Designing a minibinder against a Nocardia thermonuclease family protein

The target, a thermonuclease family protein from Nocardia, or possibly one domain of it: MSRVIDGDTVAILRDSSEVKIRMLGLDTPETEDPRTPVQCFGAEAAHHATALLAHKRVLVRPDPSQDRTDRYGRLLAYVWVDGALFNLDQIAQGFGYEYTYSPSHPYRYQREFHAAARYARAHDLGLWSPATCNGVTD

The starting design, a 68-residue minibinder: MLKVIVRDEDGDIENEFKARDNAFVLVERKDEDGDLEVLGAAKAVEGKPVEMYDKSDEKFTVTVKKED

The site combines helical target residues, including Leu88, Asp89, Ala92, Glu112 and Tyr119, with loop residues Asp82 to Leu85, Arg108 and Tyr109. At the start, the binder's third and fourth strands make most of the contacts, and its Arg20 and Glu28 form salt bridges with target Asp89 and Arg108. All structures and binding effects here are computational predictions, with no experimental measurements behind them.

Each design adds mutations to the template, meaning the best binder so far, and is compared with it. Mutations are always in the binder.

The first design, Ala23His + Phe24Trp + Glu28Tyr, is predicted to be deleterious. In the template, Phe24 lies against target Leu88, Ala92, Ala116 and Tyr119, while Ala23 only grazes the surface. The variant has no reliable placement on the target. Crowding by the larger rings or removal of the Glu28 charge could be responsible, but the effects cannot be separated.

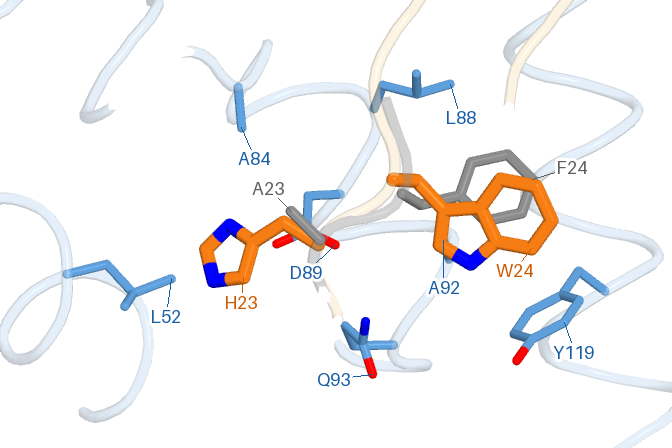
Phe24Trp and Ala23His laid onto the earlier pose near target Leu88, Asp89, Ala92 and Tyr119, with old side chains gray, new ones orange and target residues blue. The close-ups each come from a single predicted structure, whose polar contacts are dashed; some don't hold up in repeat predictions, and the text doesn't count them.

Glu14Lys + Phe17Trp + Val50Ser is more likely to bind, by the model, and becomes the template. Phe17 hardly reached target Gly83, whereas Trp17 rests on it and hydrogen-bonds to its backbone. Glycine leaves the main chain exposed, which suits a flat ring with an NH donor. Binder Ala19 and Val25 also settle onto this loop, although Asn22 and Lys43 lose their hydrogen bonds to the target. Positions 14 and 50 make no lasting contact, so the tryptophan is a plausible but unproven cause.

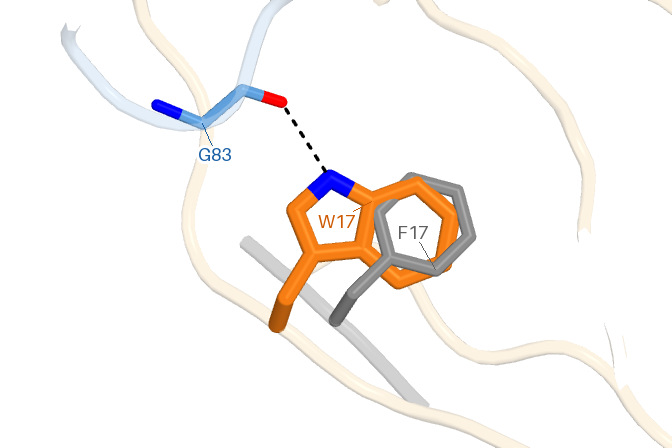
Phe17Trp beside target Gly83.

With Ala19Ser + Leu26Phe + Val38Ala, predicted binding is much weaker. Ala19 sat on target Gly83, Leu26 on Leu85, Leu88, Tyr109 and Glu112, and Val38 on the latter pair. The variant cannot be docked with confidence. Enlarging one side chain while shrinking its neighbor may spoil the fit around Tyr109.

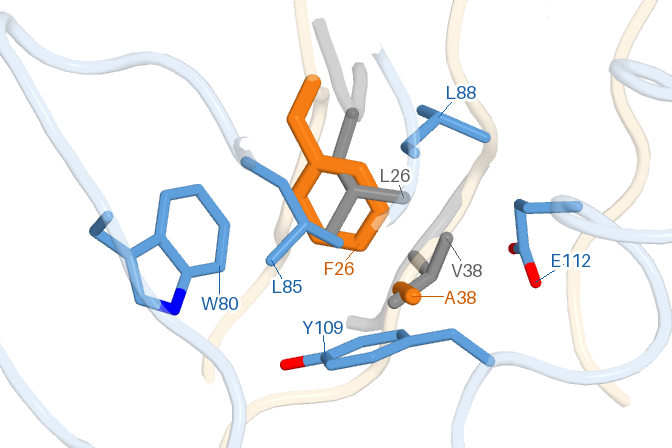
Leu26Phe and Val38Ala near target Leu85, Leu88, Tyr109 and Glu112.

Ala19Met is less likely to bind, by the model. Methionine still touches target Gly83, but nearby binder Met1 leaves Asp82 and Val25 leaves Ala84. Phe24 trades Gln93 for Ala116, and Glu28 pairs with Arg108 again. The longer side chain seems to shift the binder away from the loop.

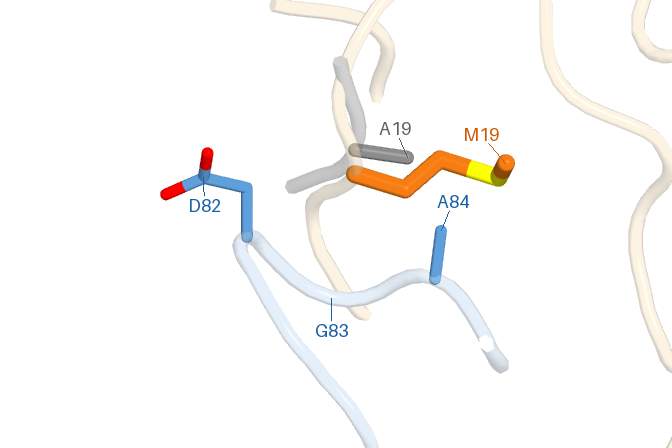
Ala19Met beside target Asp82, Gly83 and Ala84.

Val38Pro + Ala41Phe is predicted to be beneficial, and both mutations are carried forward. Proline keeps valine's contacts with target Tyr109 and Glu112. Ala41 only brushed the surface, while Phe41 spreads over Leu88, Ala115, Ala116 and Tyr119, and binder Asp54 now meets Ala115. Small alanines on a helix leave room for a ring to lie flat, so covering this nonpolar patch is a likely explanation, though neither mutation is tested alone.

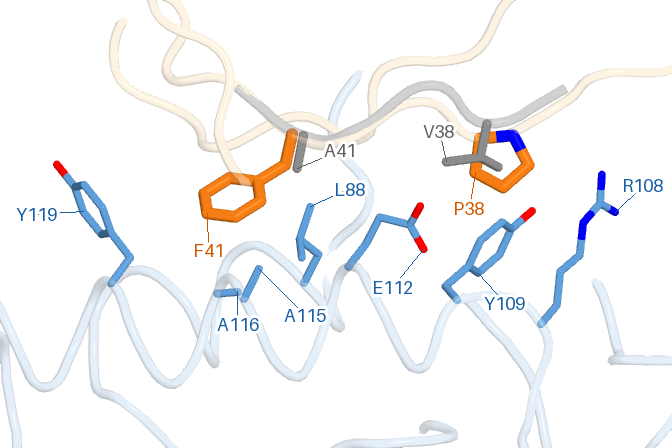
Ala41Phe and Val38Pro with target Leu88, Tyr109, Glu112, Ala115, Ala116 and Tyr119.

Predicted binding is far weaker for Leu26Glu + Tyr53Leu. Leu26 had rested on target Leu85, Tyr109 and Glu112, and Tyr53 on Tyr119, but no trustworthy pose remains. A carboxylate at 26 would be partly buried beside the target's own Glu112, which probably costs something, as may the loss of the ring at 53.

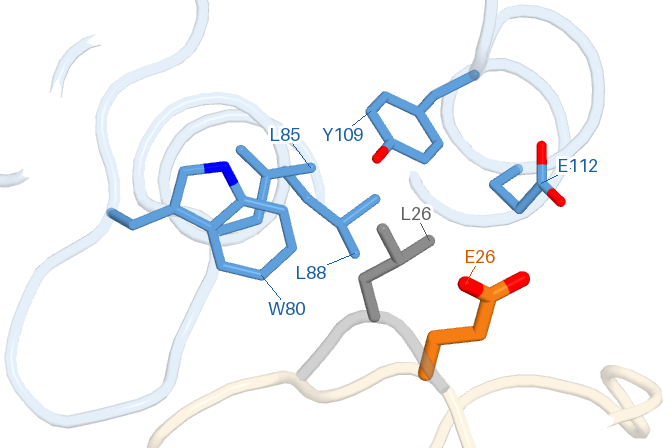
Leu26Glu among target Leu85, Leu88, Tyr109 and Glu112.

Phe24Tyr + Leu26Arg is predicted to be strongly deleterious. In this template, Phe24 contacts target Asp89, Ala92, Gln93 and Tyr119, with a backbone hydrogen bond to Asp89. The variant's position is uncertain. Both mutations bring polar groups into closely packed places, where they may be unable to replace the water they give up.

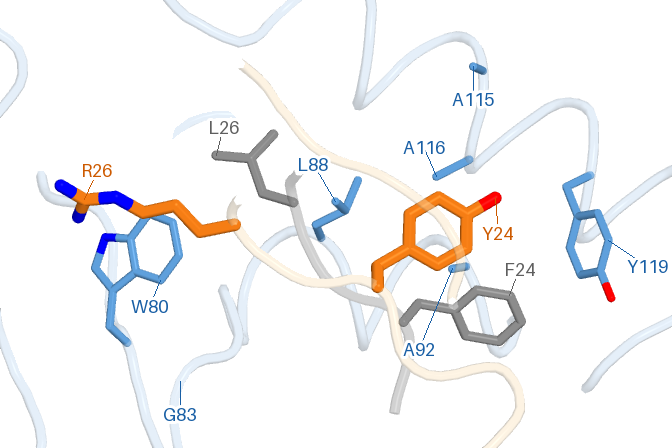
Phe24Tyr and Leu26Arg near target Trp80, Leu88, Ala92 and Tyr119.

Arg20Ile + Ala23Trp + Asp54Glu is much less likely to bind, by the model. Arg20 had lain on target Leu52, paired its backbone with Asp82 and formed the salt bridge to Asp89. Ile20 merely touches Asp82. Glu54 gives up the aspartate's salt bridges with target Arg111 and Arg118. Trp23 finds new contact with Leu52, Val81 and Ala84, but the added nonpolar packing apparently does not make up for what is lost.

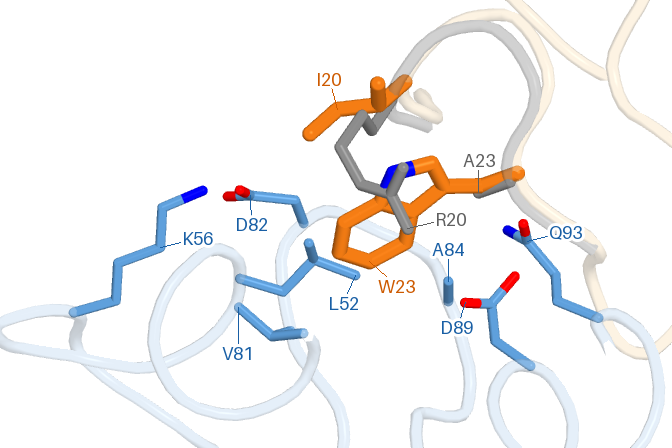
Arg20Ile and Ala23Trp near target Leu52, Val81, Asp82, Ala84 and Asp89.

Leu26Ser gives weaker predicted binding. Serine still reaches target Leu85, but no longer Tyr109 or Glu112, and binder Phe24 loses its packing on Asp89. Binder Glu28 moves onto Tyr109 and hydrogen-bonds to it, without rescuing the design. This single mutation suggests that leucine's nonpolar bulk matters here.

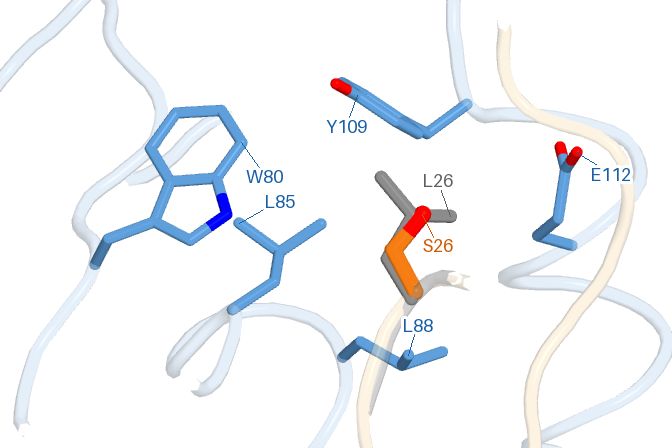
Leu26Ser with target Leu85, Tyr109 and Glu112.

Ala19Gly is predicted to be highly deleterious. Removing the methyl group ends steady contact with target Gly83. Binder Met1 and Val25 also leave the loop, and Phe24 loses its backbone hydrogen bond to Asp89. Glycine may both leave a gap and loosen the strand. Since methionine also fares worse, alanine appears to be about the size this spot accepts.

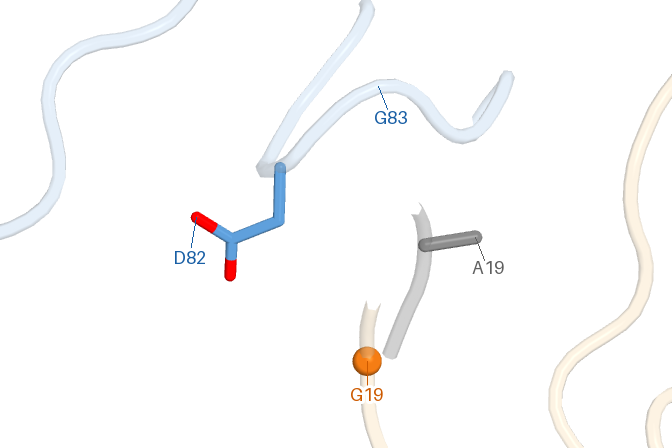
Ala19Gly beside target Asp82 and Gly83.

The model makes Arg20Glu + Leu26Lys + Asp54Pro far less likely to bind, and offers no dependable pose. Glu20 would face target Asp89 with a like charge, Lys26 puts a charge where leucine packed, and Pro54 cannot pair with the target arginines and may distort its strand. Any of these could contribute.

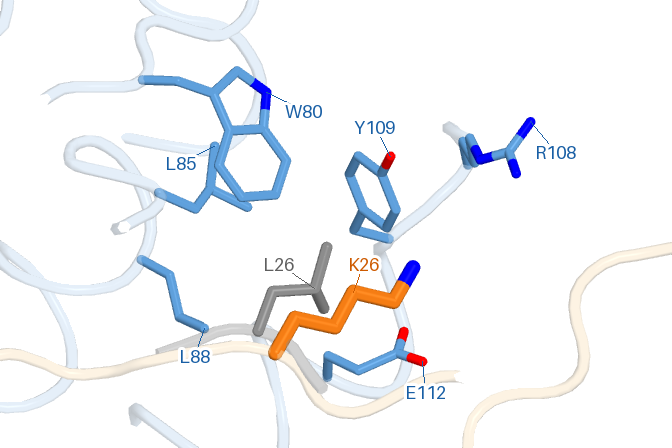
Leu26Lys near target Leu85, Arg108, Tyr109 and Glu112.

For Met1Thr + Pro38Asn, predicted binding is again much weaker. Threonine loses methionine's contact with target Asp82, and binder Phe24 stops packing on Asp89. Asn38 touches Tyr109 and Glu112 just as proline did. A polar amide may suit the tyrosine ring less well, but the contacts do not account for so large a drop.

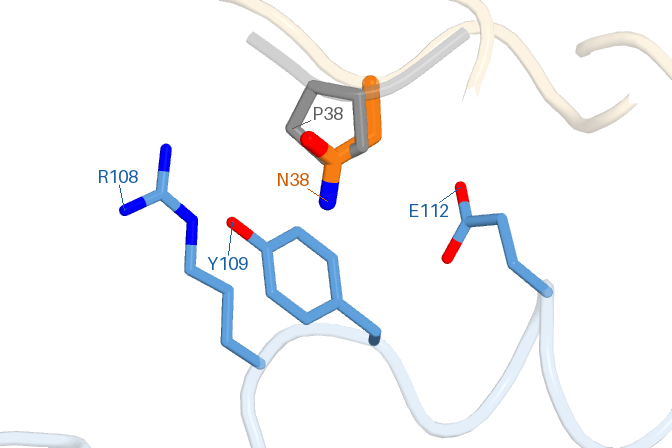
Pro38Asn beside target Arg108, Tyr109 and Glu112.

Asp54Glu on its own is predicted to be neutral, so the template stays. Glutamate holds none of the aspartate's contacts with target Arg111, Ala115 and Arg118. Those salt bridges evidently add little, perhaps because water competes for them. This points to Arg20Ile, Ala23Trp or both as the trouble in the earlier design that included Asp54Glu.

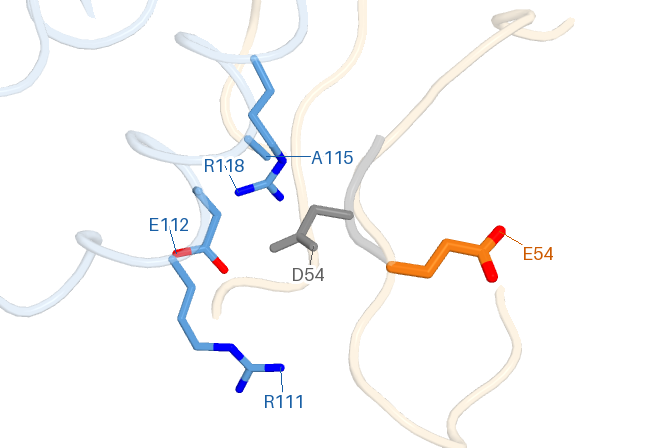
Asp54Glu near target Arg111, Ala115 and Arg118.

Phe24Ile + Phe41Thr is predicted to be severely deleterious. Ile24 touches target Leu88 and Ala92 but loses Gln93, Tyr119 and the hydrogen bond to Asp89. Thr41 reaches Leu88 and Glu112, leaving Ala115, Ala116 and Tyr119 behind, and binder Leu26 slips off Leu85. Short, branched side chains seem unable to span the helical surface as the rings do.

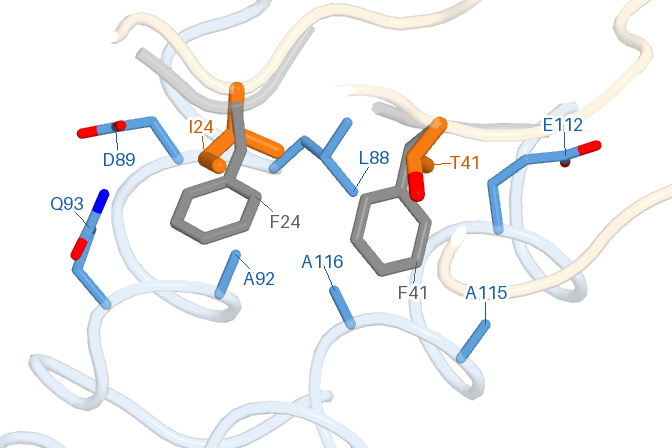
Phe24Ile and Phe41Thr with target Leu88, Asp89, Ala92, Gln93, Ala115 and Ala116.

Val25Met + Leu36Asp is less likely to bind, by the model. Valine sat against target Ala84, while methionine only skims that area, and binder Trp17 loses its hydrogen bond to Gly83. Asp36 retains the backbone hydrogen bond to Arg108 but gains no salt bridge. The longer side chain at 25 may disturb the fit against the loop.

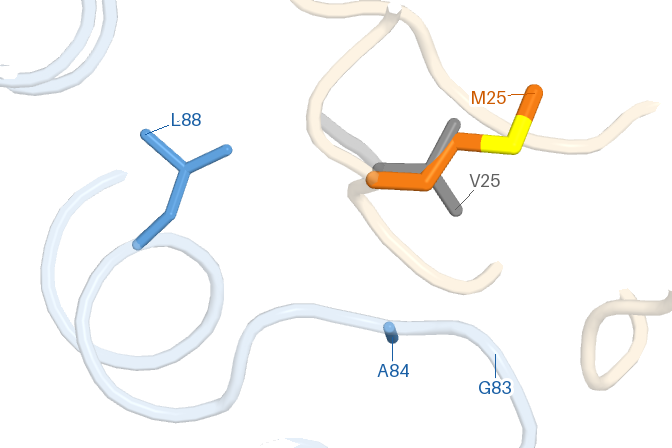
Val25Met near target Gly83, Ala84 and Leu88.

With Asp57Gly, predicted binding is stronger, and this design becomes the template. Neither residue at 57 has a lasting target contact. Binder Tyr53 even leaves Tyr119, and Asp54 loses its packing and salt bridge with Arg111. The contacts do not explain the gain, which might come from within the binder's own fold.

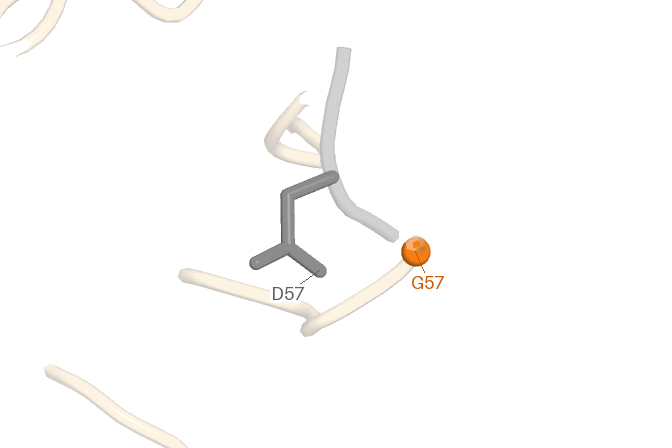
Asp57Gly with the old binder laid onto the new pose, and no target residue close enough to be drawn.

Met1His + Asn22Gln + Phe24Lys is much less likely to bind, by the model, and cannot be placed reliably. Met1 had touched target Asp82, and Asn22 only grazed Gln93. Lys24 is the likeliest suspect because it swaps a ring lying on Ala92 and Tyr119 for a flexible, charged chain, though its effect is not isolated.

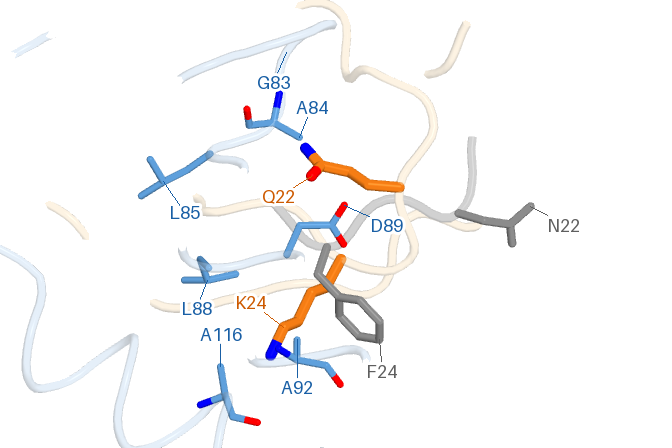
Phe24Lys and Asn22Gln laid onto the earlier pose near target Leu88, Asp89 and Ala92.

Arg20Trp makes predicted binding far weaker. Tryptophan lies against target Leu52, Val81, Asp82 and Ala84, but the salt bridge to Asp89 and the backbone hydrogen bond with Asp82 are gone. Together with the designs carrying isoleucine and glutamate here, this suggests that arginine's polar interactions are worth more than extra packing.

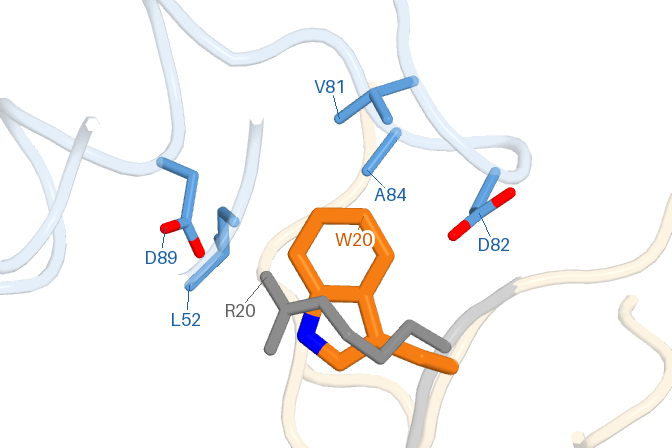
Arg20Trp among target Leu52, Val81, Asp82, Ala84 and Asp89.

Phe24Leu + Leu26Met + Phe41Asp is predicted to be strongly deleterious. The binder adopts a different pose, with all three residues against target Trp80 and none on Ala92 or Tyr119. Asp41 forms a salt bridge with Arg108 and a hydrogen bond with Tyr109, and Met26 pairs its backbone with Gly83. Without the phenylalanines, the binder seems to lose its hold on the helical patch.

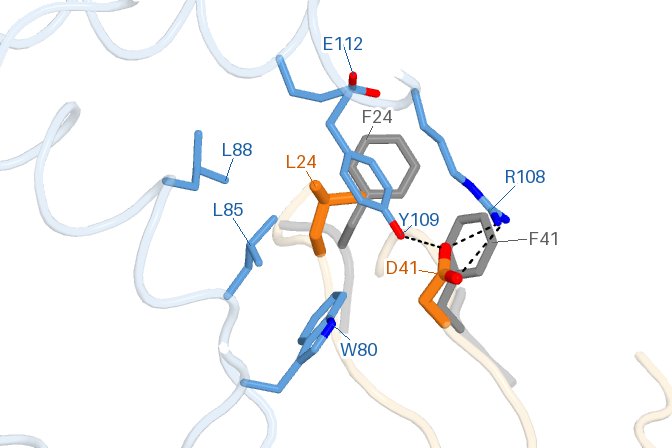
Phe24Leu and Phe41Asp with the old binder laid onto the new pose, near target Trp80, Leu88, Arg108 and Tyr109.

The best design overall carries Glu14Lys + Phe17Trp + Val38Pro + Ala41Phe + Val50Ser + Asp57Gly. It is far more likely to bind than the starting design, by the model, and its interface is predicted with confidence.

Its sequence: MLKVIVRDEDGDIKNEWKARDNAFVLVERKDEDGDLEPLGFAKAVEGKPSEMYDKSGEKFTVTVKKED

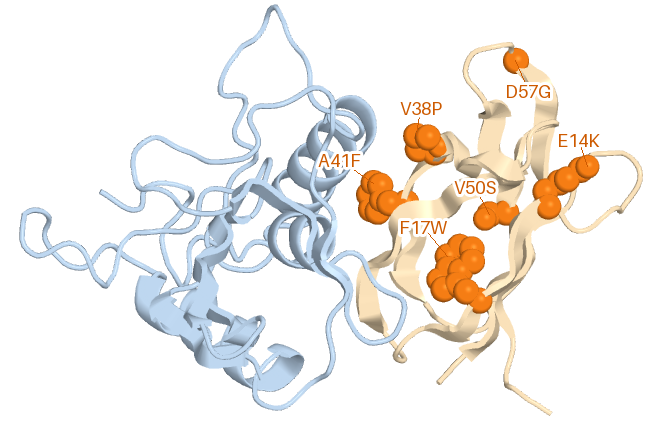
The whole final complex, with the target pale blue, the binder pale orange and the side chains that differ from the start as orange spheres.

The predictions favor a nonpolar center on the binder: phenylalanines at 24 and 41 over the target surface formed by Leu88, Ala92, Ala115, Ala116 and Tyr119, leucine at 26 against Leu85 and Tyr109, and a compact proline at 38 beside Tyr109. Along the target loop from Asp82 to Ala84, they favor a close fit from Ala19 and Val25, with Met1 on Asp82 and Trp17 hydrogen-bonding to the Gly83 backbone. Position 20 appears to need arginine, whose charge meets target Asp89. The evidence is clearest at 19, 20 and 26, where single mutations were tried.

The predictions argue against polar or charged side chains in that center, smaller replacements for the phenylalanines, shrinking or lengthening Ala19, and trading Arg20 for hydrophobic bulk. Salt bridges to target Arg111 and Arg118 appear dispensable, while glycine at binder position 57 is favored for reasons the interface does not reveal.